# Side-chain replacements in a nanobody against a bacterial PilZ domain-containing protein

Target sequence: MQRRIFQRIQVDFKVRYFCGDNAYNGTVTDLSENGMFIDTTIDFPFDSNFKLVLPLNDEVINVSAIIKRVVKSKGIYNGIGVELVNLPENYLQFVNKLRLT

Starting nanobody sequence: DVQLVESGGGVVQPGGSLRLSCVASGYSISYLIMGWYRQAPGKEREKVAHISRGGNTEYADSAKGRFTISRDESKNTVYLQMNSLRPEDTAAYYCRALDPFREAAYWGQGTLVTVSS

Computed backbone of the complex, before any changes:
């Protein structure tokens, strides 16, 4: 807990993300103002970009992320913890709305 | 830490059914993403199904329409109902708990399912 400035919010929504010329799908399970955990089976490079579709107004948010931790066990990728860079104001507003519900 | 104990494996004929159970202890499954994986001889371990903390389910293509994952939070137990079993379903089946907050995964010891032709 001392490693996180912001408390994580439990969510369950899909993202599309891009690595090179390929598009992939994952599920965001937890997020905060500056971090996410993504349930995905694919290893990808640092500084990956991905799209978010906000549940309230279908707004697409493009964010960049740095992979900070990989959950790999028994040869299986279970997910990744990422740090968000370039924190867009509309993403921060979305997180704030989640905290109020 | 979370401990996971699977049961319900066995030998069945093609077309048969089995219900696997995974009893968790040490932590409530309400905080965990629970899943079933399997590993056939000579193959890599693969996801069969998972159920999110909110109750949403996902299935591998090979399991869709035949298998159902479910949970009972009062018993801290996750199930896999397997119907219309095929010889290709023969594998060790493993329960996995994923804690996204702590970024940690836990595995059971597995239960063997054999579908004889």
């Amino acid at each position: 807990m001392q490693r996180r400035i912001f408390q994580r919010i439990q969510v369950d929504f899909k993202v599309r993300y891009f690595c090179g010329d390929n598009a992939y799908n994952g599920t965001v399970t937890d997020l905060s103002e500056n971090g996410m955990f993504i349930d995905t089976t694919i290893d990808f490079p640092f500084d990956s970009n991905f799209k978010l579709v906000l549940p309230l107004n279908d707004e697409v948010i493009n964010v960049s992320a740095i992979i900070k931790r990989v959950v790999k066990s028994k040869g299986i990728y279970n997910g990744i913890g990422v740090e968000l860079v370039n924190l867009p104001e509309n993403y921060l507003q979305f997180v704030n709305k989640l905290r109020l519900t | 830490d979370v401990q996971l104990v699977e049961s319900g494996g066995g030998v069945v004929q093609p077309g048969g059914s089995l219900r696997l159970s995974c009893v968790a202890s040490g932590y409530s499954i309400s905080y965990l993403i629970m899943g079933w994986y399997r590993q056939a001889p000579g193959k890599e371990r693969e996801k069969v199904a998972h159920i999110s903390r909110g109750g949403n389910t996902e299935y591998a293509d090979s399991a869709k329409g035949r298998f159902t994952i479910s949970r009972d939070e009062s018993k801290n137990t996750v199930y896999l109902q397997m119907n219309s079993l095929r010889p290709e379903d023969t594998a060790a089946y493993y329960c996995r708990a994923l804690d996204p907050f702590r970024e940690a995964a836990y595995w059971g010891q597995g239960t063997l399912v054999t579908v004889s032709s």

The site on the PilZ protein is built mainly from strands, which carry K14, T27, T29, D30, F37, D39, R69, V71, S73, I76 and N78, with Q10, V11, D12 and K74 in loops. The nanobody meets it with all three CDRs and part of its framework. Residues are numbered sequentially along each chain, without an antibody numbering scheme.

All structures and effects on binding here are a model's predictions, presumably reasonable but not measured. Each design is made from and compared with the working design, the best so far.

## E58L+F101K

E58 in CDR2 forms a salt bridge with target K14, and the backbone of F101 in CDR3 hydrogen-bonds to target R4. With both replaced, predicted affinity is essentially unchanged, so the starting nanobody remains the working design. L58 only grazes target T27, and K101 finds no steady partner. The lost bonds may be dispensable, or offset by new ones from the binder's H50 and R96 to target D39.

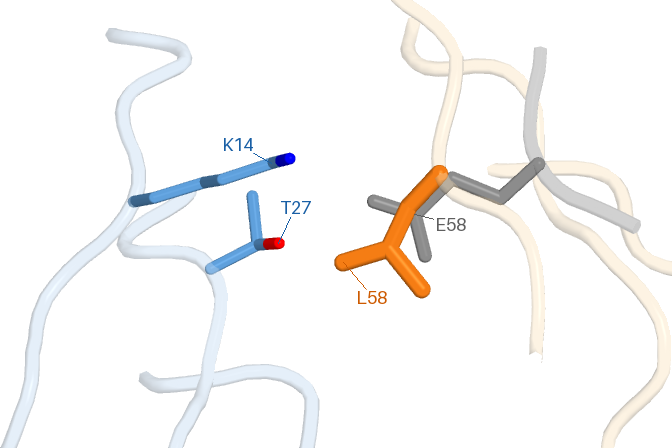
E58L near target K14 and T27, with the old side chain in gray, the new one in orange and target residues in blue. In every panel, a dashed line is a polar contact in that particular model; only those that persist from model to model count as bonds in the text.

## I33L+E58T

I33 in CDR1 rests against target T29, while E58 pairs with target K14. This design is a poorer predicted binder and is dropped. It has no reliable pose, so contacts cannot explain the loss or assign it to either replacement.

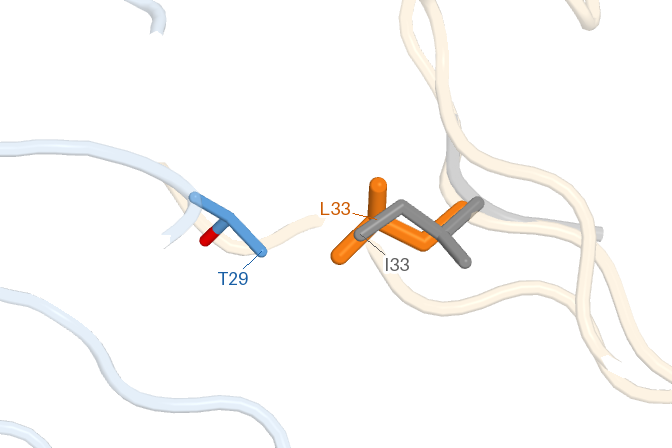
I33L beside target T29.

## R53K+E103M

R53 in CDR2 lies against target Q10, hydrogen-bonds to the T29 backbone and forms a salt bridge with D30. The binder's E103, in CDR3, pairs with target R4, R8 and R69 and also contacts F37. Predicted affinity decreases sharply, and no dependable pose emerges. Lysine lacks arginine's branched array of hydrogen-bond donors, and methionine cannot form salt bridges; either change could be responsible.

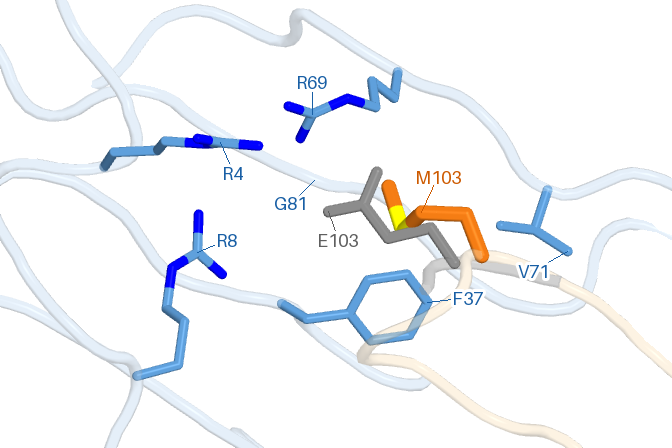
E103M among target R4, R8, F37, R69, V71 and G81.

## N56K

N56 in CDR2 hydrogen-bonds to target D12. Lysine here gives a better predicted binder, which becomes the working design. K56 lies against D12 and hydrogen-bonds to its backbone, and the binder's H50 and S52 also engage that residue. A positive charge near the aspartate probably helps, although no salt bridge to it appears. Elsewhere, the binder's R96 gains a salt bridge with target D39, while E103 loses its bridge to target R8.

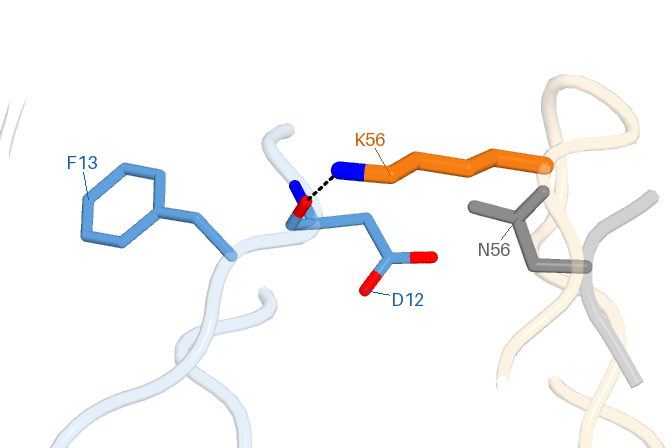
N56K beside target D12 and F13.

## E103D

In the working design, E103 contacts target R69 and V71 and forms a salt bridge with R69. Shortening it to aspartate makes a much poorer predicted binder, with no trustworthy pose, and the glutamate stays. Because the charge is preserved, reach appears to matter: one methylene fewer may leave the carboxylate short of the arginine.

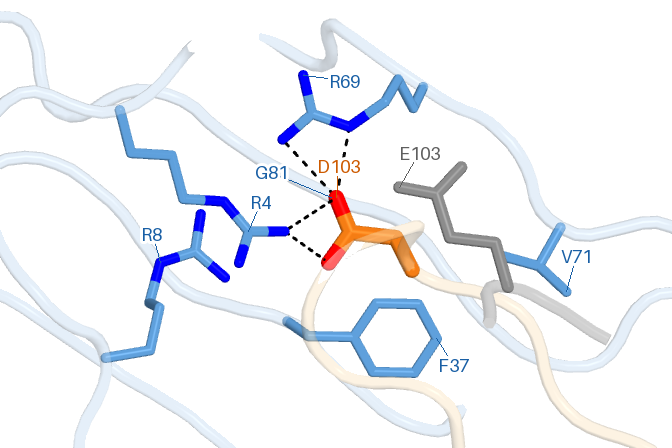
E103D among target R4, R8, F37, R69, V71 and G81.

## R96T+E103G

R96 in CDR3 pairs with target D39 and hydrogen-bonds to N78, while the binder's E103 holds target R69. A large decrease in predicted affinity rules the pair out. The model cannot place the nanobody with confidence, plausibly because neither new residue can make a salt bridge, though their separate costs are unknown.

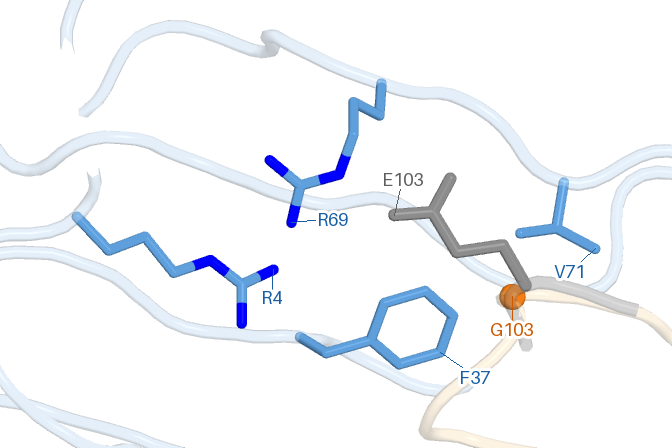
E103G, overlaid on the working design's pose, with target R4, F37, R69 and V71.

## L98V+E103L

L98 in CDR3 sits against target F37 and D39, and the binder's E103 against target R69 and V71. The result is a far poorer predicted binder of uncertain pose, and it is discarded. Valine shortens the reach toward F37, while leucine offers R69 no countercharge. Every design lacking E103 has lost ground, but a contribution from L98V cannot be excluded.

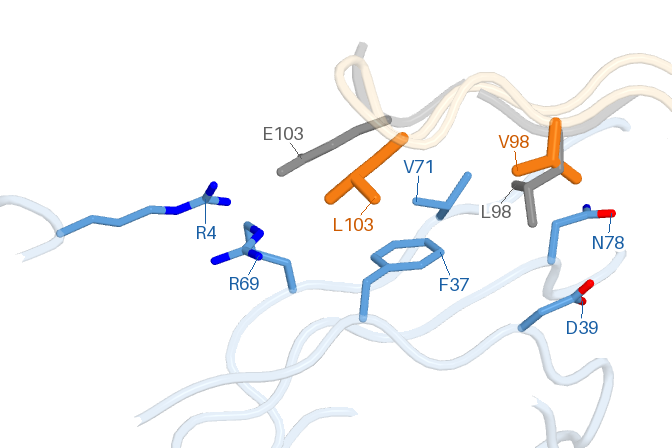
E103L and L98V, overlaid on the working design's pose, with target R4, F37, D39, R69, V71 and N78.

## G54I+E58R

G54 in CDR2 has no steady target contact. E58 pairs with target K14 but also lies close to the like-charged D12. Predicted affinity increases, and both replacements join the working design.

I54 adds a hydrophobic contact with target V11. R58 lies along target D12 and K14, forming a salt bridge with D12 and a hydrogen bond to its backbone, while the binder's K56 gives up its own bond there. Attraction to D12 may outweigh the new repulsion from K14, although the gain cannot be divided between the two replacements.

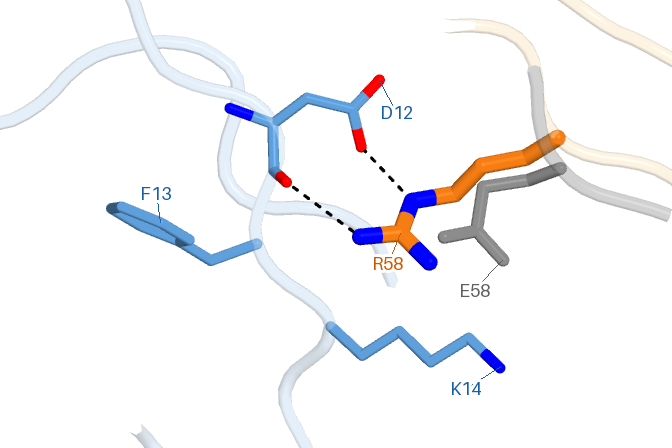
E58R beside target D12, F13 and K14.

## S52T+A104K

S52 in CDR2 rests on target D12, and A104 in CDR3 just brushes target V71. This combination is a poorer predicted binder and is not kept. Both new residues retain those contacts, but the binder's H50, I54 and K56 lose their packing against target T27, V11 and D12, respectively. Threonine's extra methyl may disturb CDR2, though the lysine could also be responsible.

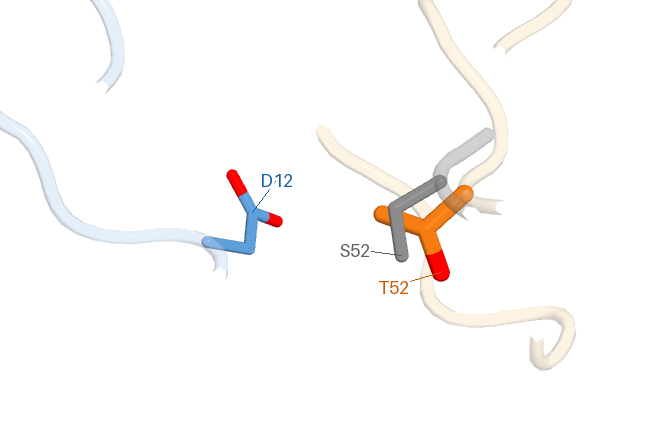
S52T beside target D12.

## R53N+A105Q

R53 engages target Q10, T29 and D30. The binder's A105, in CDR3, contacts target N78 and hydrogen-bonds through its backbone to S73. Predicted affinity decreases steeply, so the working design stands. No convincing pose is found; asparagine lacks the charge to pair with D30, and glutamine might crowd N78, but neither effect is isolated.

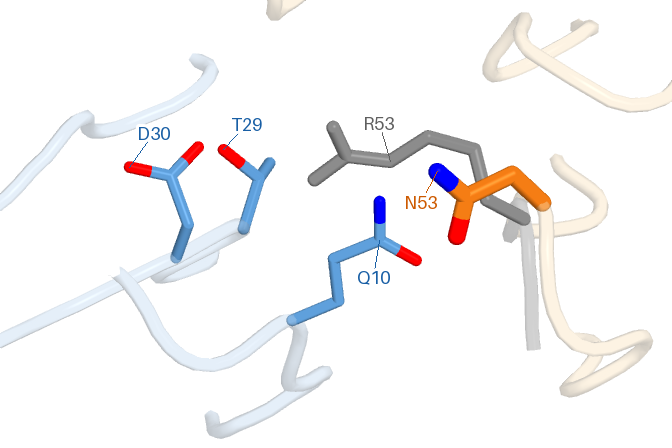
R53N, overlaid on the working design's pose, with target Q10, T29 and D30.

## I33V+F101P

I33 leans on target T29, whereas F101 now has only marginal contact with target R4. The pair yields a better predicted binder and is carried forward. V33 lightly touches target T29 and D39, and P101 has no steady contact, so direct interactions do not explain the gain. A smaller residue at 33 or a stiffer CDR3 may let the nanobody settle, consistent with new contacts from I54 to target Q10 and from framework W107 to target N78.

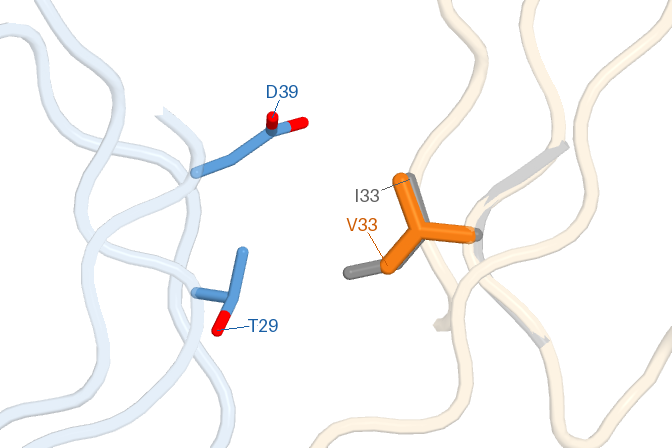
I33V beside target T29 and D39.

## A104S

A104 only skims target V71. With serine, predicted affinity stays about level, and alanine is retained. S104 makes the same faint contact, suggesting that this peripheral position has little use for a hydroxyl.

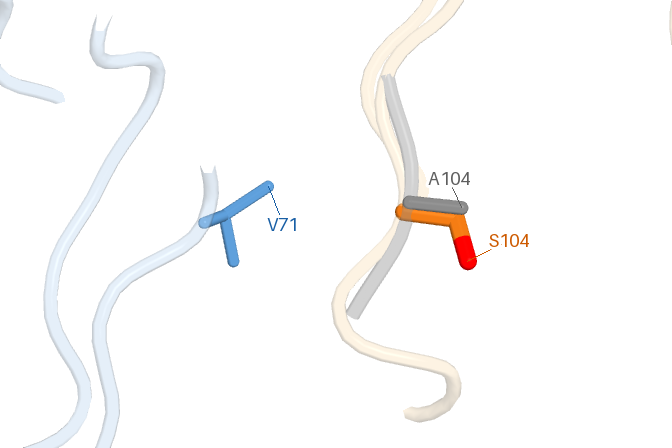
A104S beside target V71.

## R53T

R53, which contacts target Q10, the T29 backbone and D30, is replaced alone. The design is a much poorer predicted binder, lacks a credible pose and is set aside. This isolates the importance of position 53. Given that the lysine-containing design also lost heavily, arginine's length and multiple hydrogen-bond donors probably count alongside its charge.

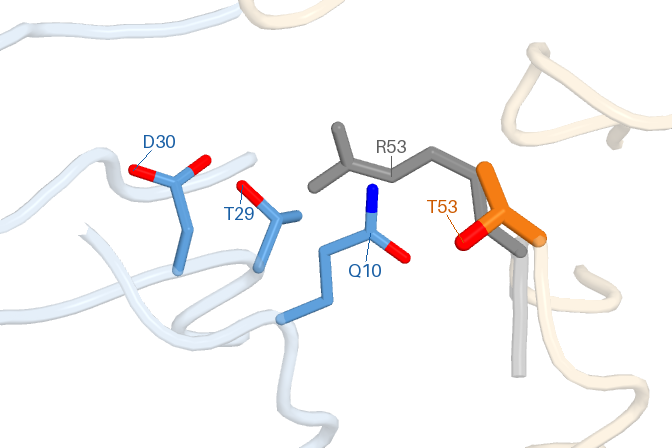
R53T, overlaid on the working design's pose, with target Q10, T29 and D30.

## P100I

P100 in CDR3 sits on the ring of target F37. Isoleucine brings a large decrease in predicted affinity, so proline stays. I100 still contacts F37, and the only loss is between the binder's L98 and target D39, which hardly explains the size of the effect. Proline may be needed to hold the loop's shape.

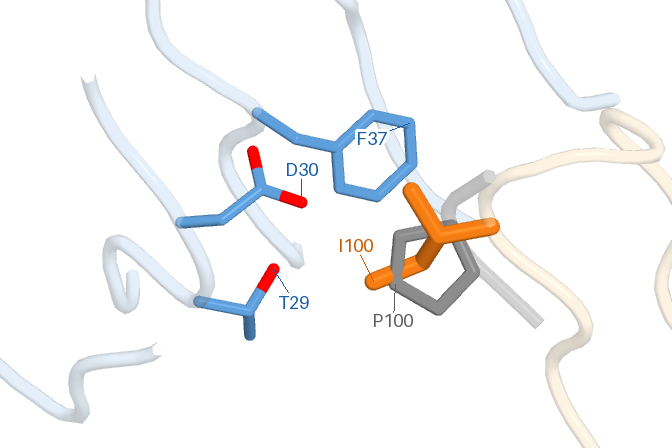
P100I near target T29, D30 and F37.

## V33R

V33 lies in light contact with target T29 and D39. The arginine variant is a far poorer predicted binder and is not adopted. Yet R33 forms salt bridges with target D12 and D39 and presses against T27 and T29. Meanwhile, the binder's H50 loses target T27, and I54 loses target Q10 and V11. The bulky side chain seems to displace CDR2 while competing for aspartates that already have partners.

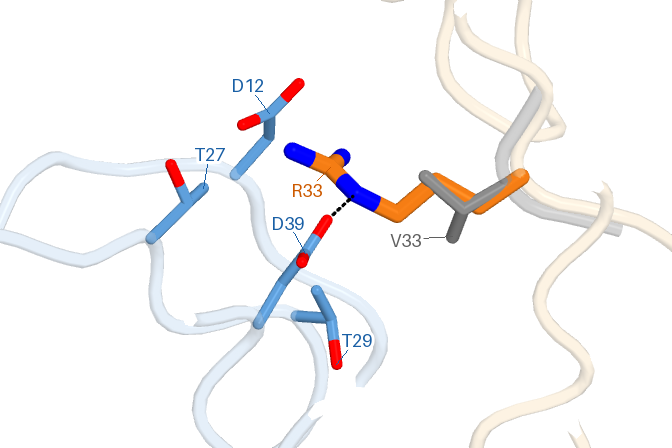
V33R among target D12, T27, T29 and D39.

## R53G+Y106R

R53 spans target Q10, T29 and D30, while Y106 in CDR3 only grazes target S73. Predicted affinity decreases greatly, and the working design is unchanged. No reliable pose remains. Losing the arginine at 53 could suffice, as R53T suggests, so little can be inferred about Y106R.

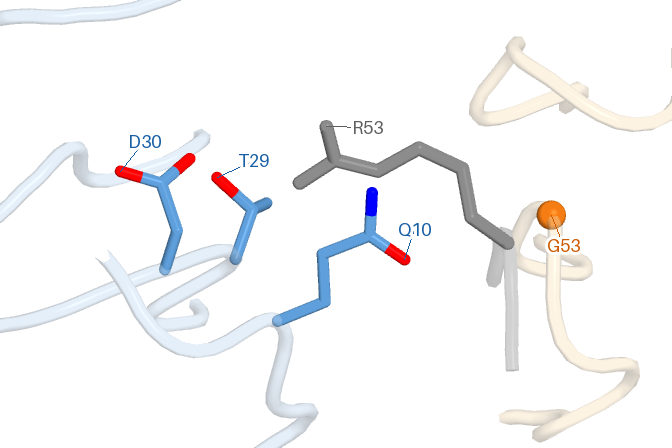
R53G, overlaid on the working design's pose, with target Q10, T29 and D30.

## R96W

R96 forms a salt bridge with target D39. With tryptophan the nanobody is a much poorer predicted binder, and arginine is kept. W96 hydrogen-bonds to target N78, while the binder's W107 loses its packing on N78 and gains contact with target K74. A bulky neutral ring apparently cannot substitute for the charge pair.

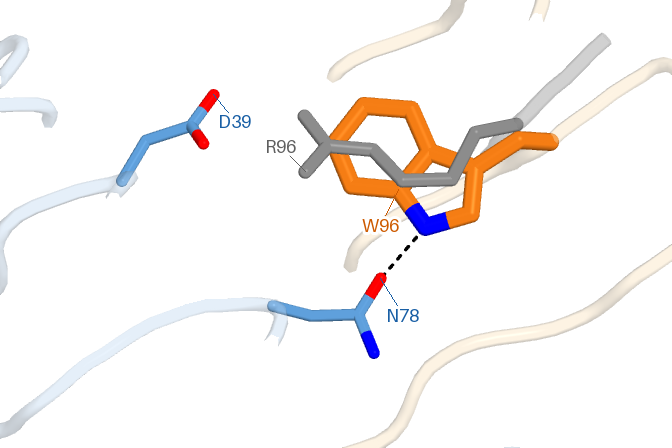
R96W beside target D39 and N78.

## H50Q

H50 in CDR2 hydrogen-bonds to target D12 and lies against T27. Predicted affinity decreases sharply, and the replacement is rejected. Q50 makes neither contact and only brushes target D39. The binder's I54 also loses target Q10 and V11, and R58 its packing on target D12, suggesting that the histidine ring positions its CDR2 neighbours.

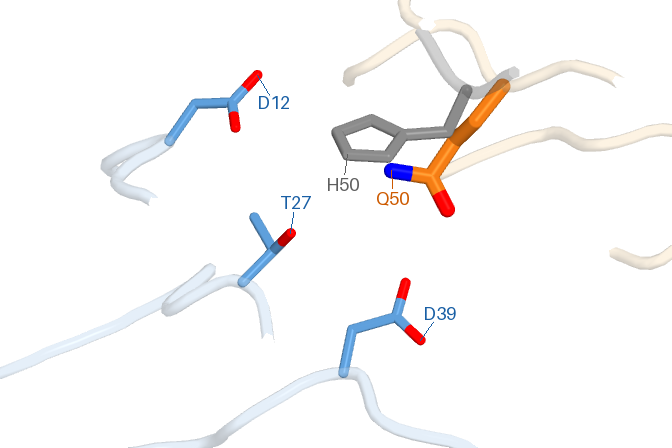
H50Q near target D12, T27 and D39.

## The final design and what the target favors

The best design overall carries I33V+G54I+N56K+E58R+F101P. It is a far better predicted binder than the starting nanobody, although confidence in its modelled interface is only moderate.

Final nanobody sequence: DVQLVESGGGVVQPGGSLRLSCVASGYSISYLVMGWYRQAPGKEREKVAHISRIGKTRYADSAKGRFTISRDESKNTVYLQMNSLRPEDTAAYYCRALDPPREAAYWGQGTLVTVSS

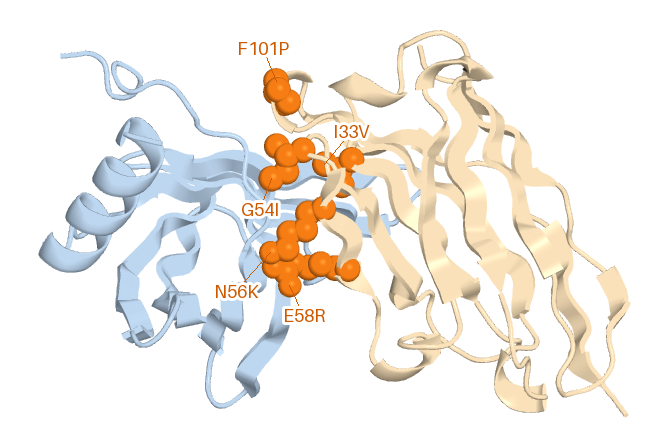
The final complex, with the target in pale blue, the nanobody in pale orange and side chains that differ from the start as orange spheres.

The predictions favor long, charged binder side chains at three anchors: R53 for target D30 and the T29 backbone, R96 for target D39, and E103 for target R69. Around target D12, they favor histidine at binder position 50 and lysine at 56. Arginine at 58 and a hydrophobic isoleucine at 54, against target Q10 and V11, are supported as a pair. Target F37 is covered by the binder's L98 and P100, with proline strongly preferred to isoleucine at 100. Valine at 33 and proline at 101 are likewise favored together, and position 104 accepts alanine or serine.

The changes to avoid are shortening or neutralizing the charged anchors, giving up the rings of the binder's H50 and P100, and putting a large charged residue at 33, where even added salt bridges accompany a large decrease in predicted affinity.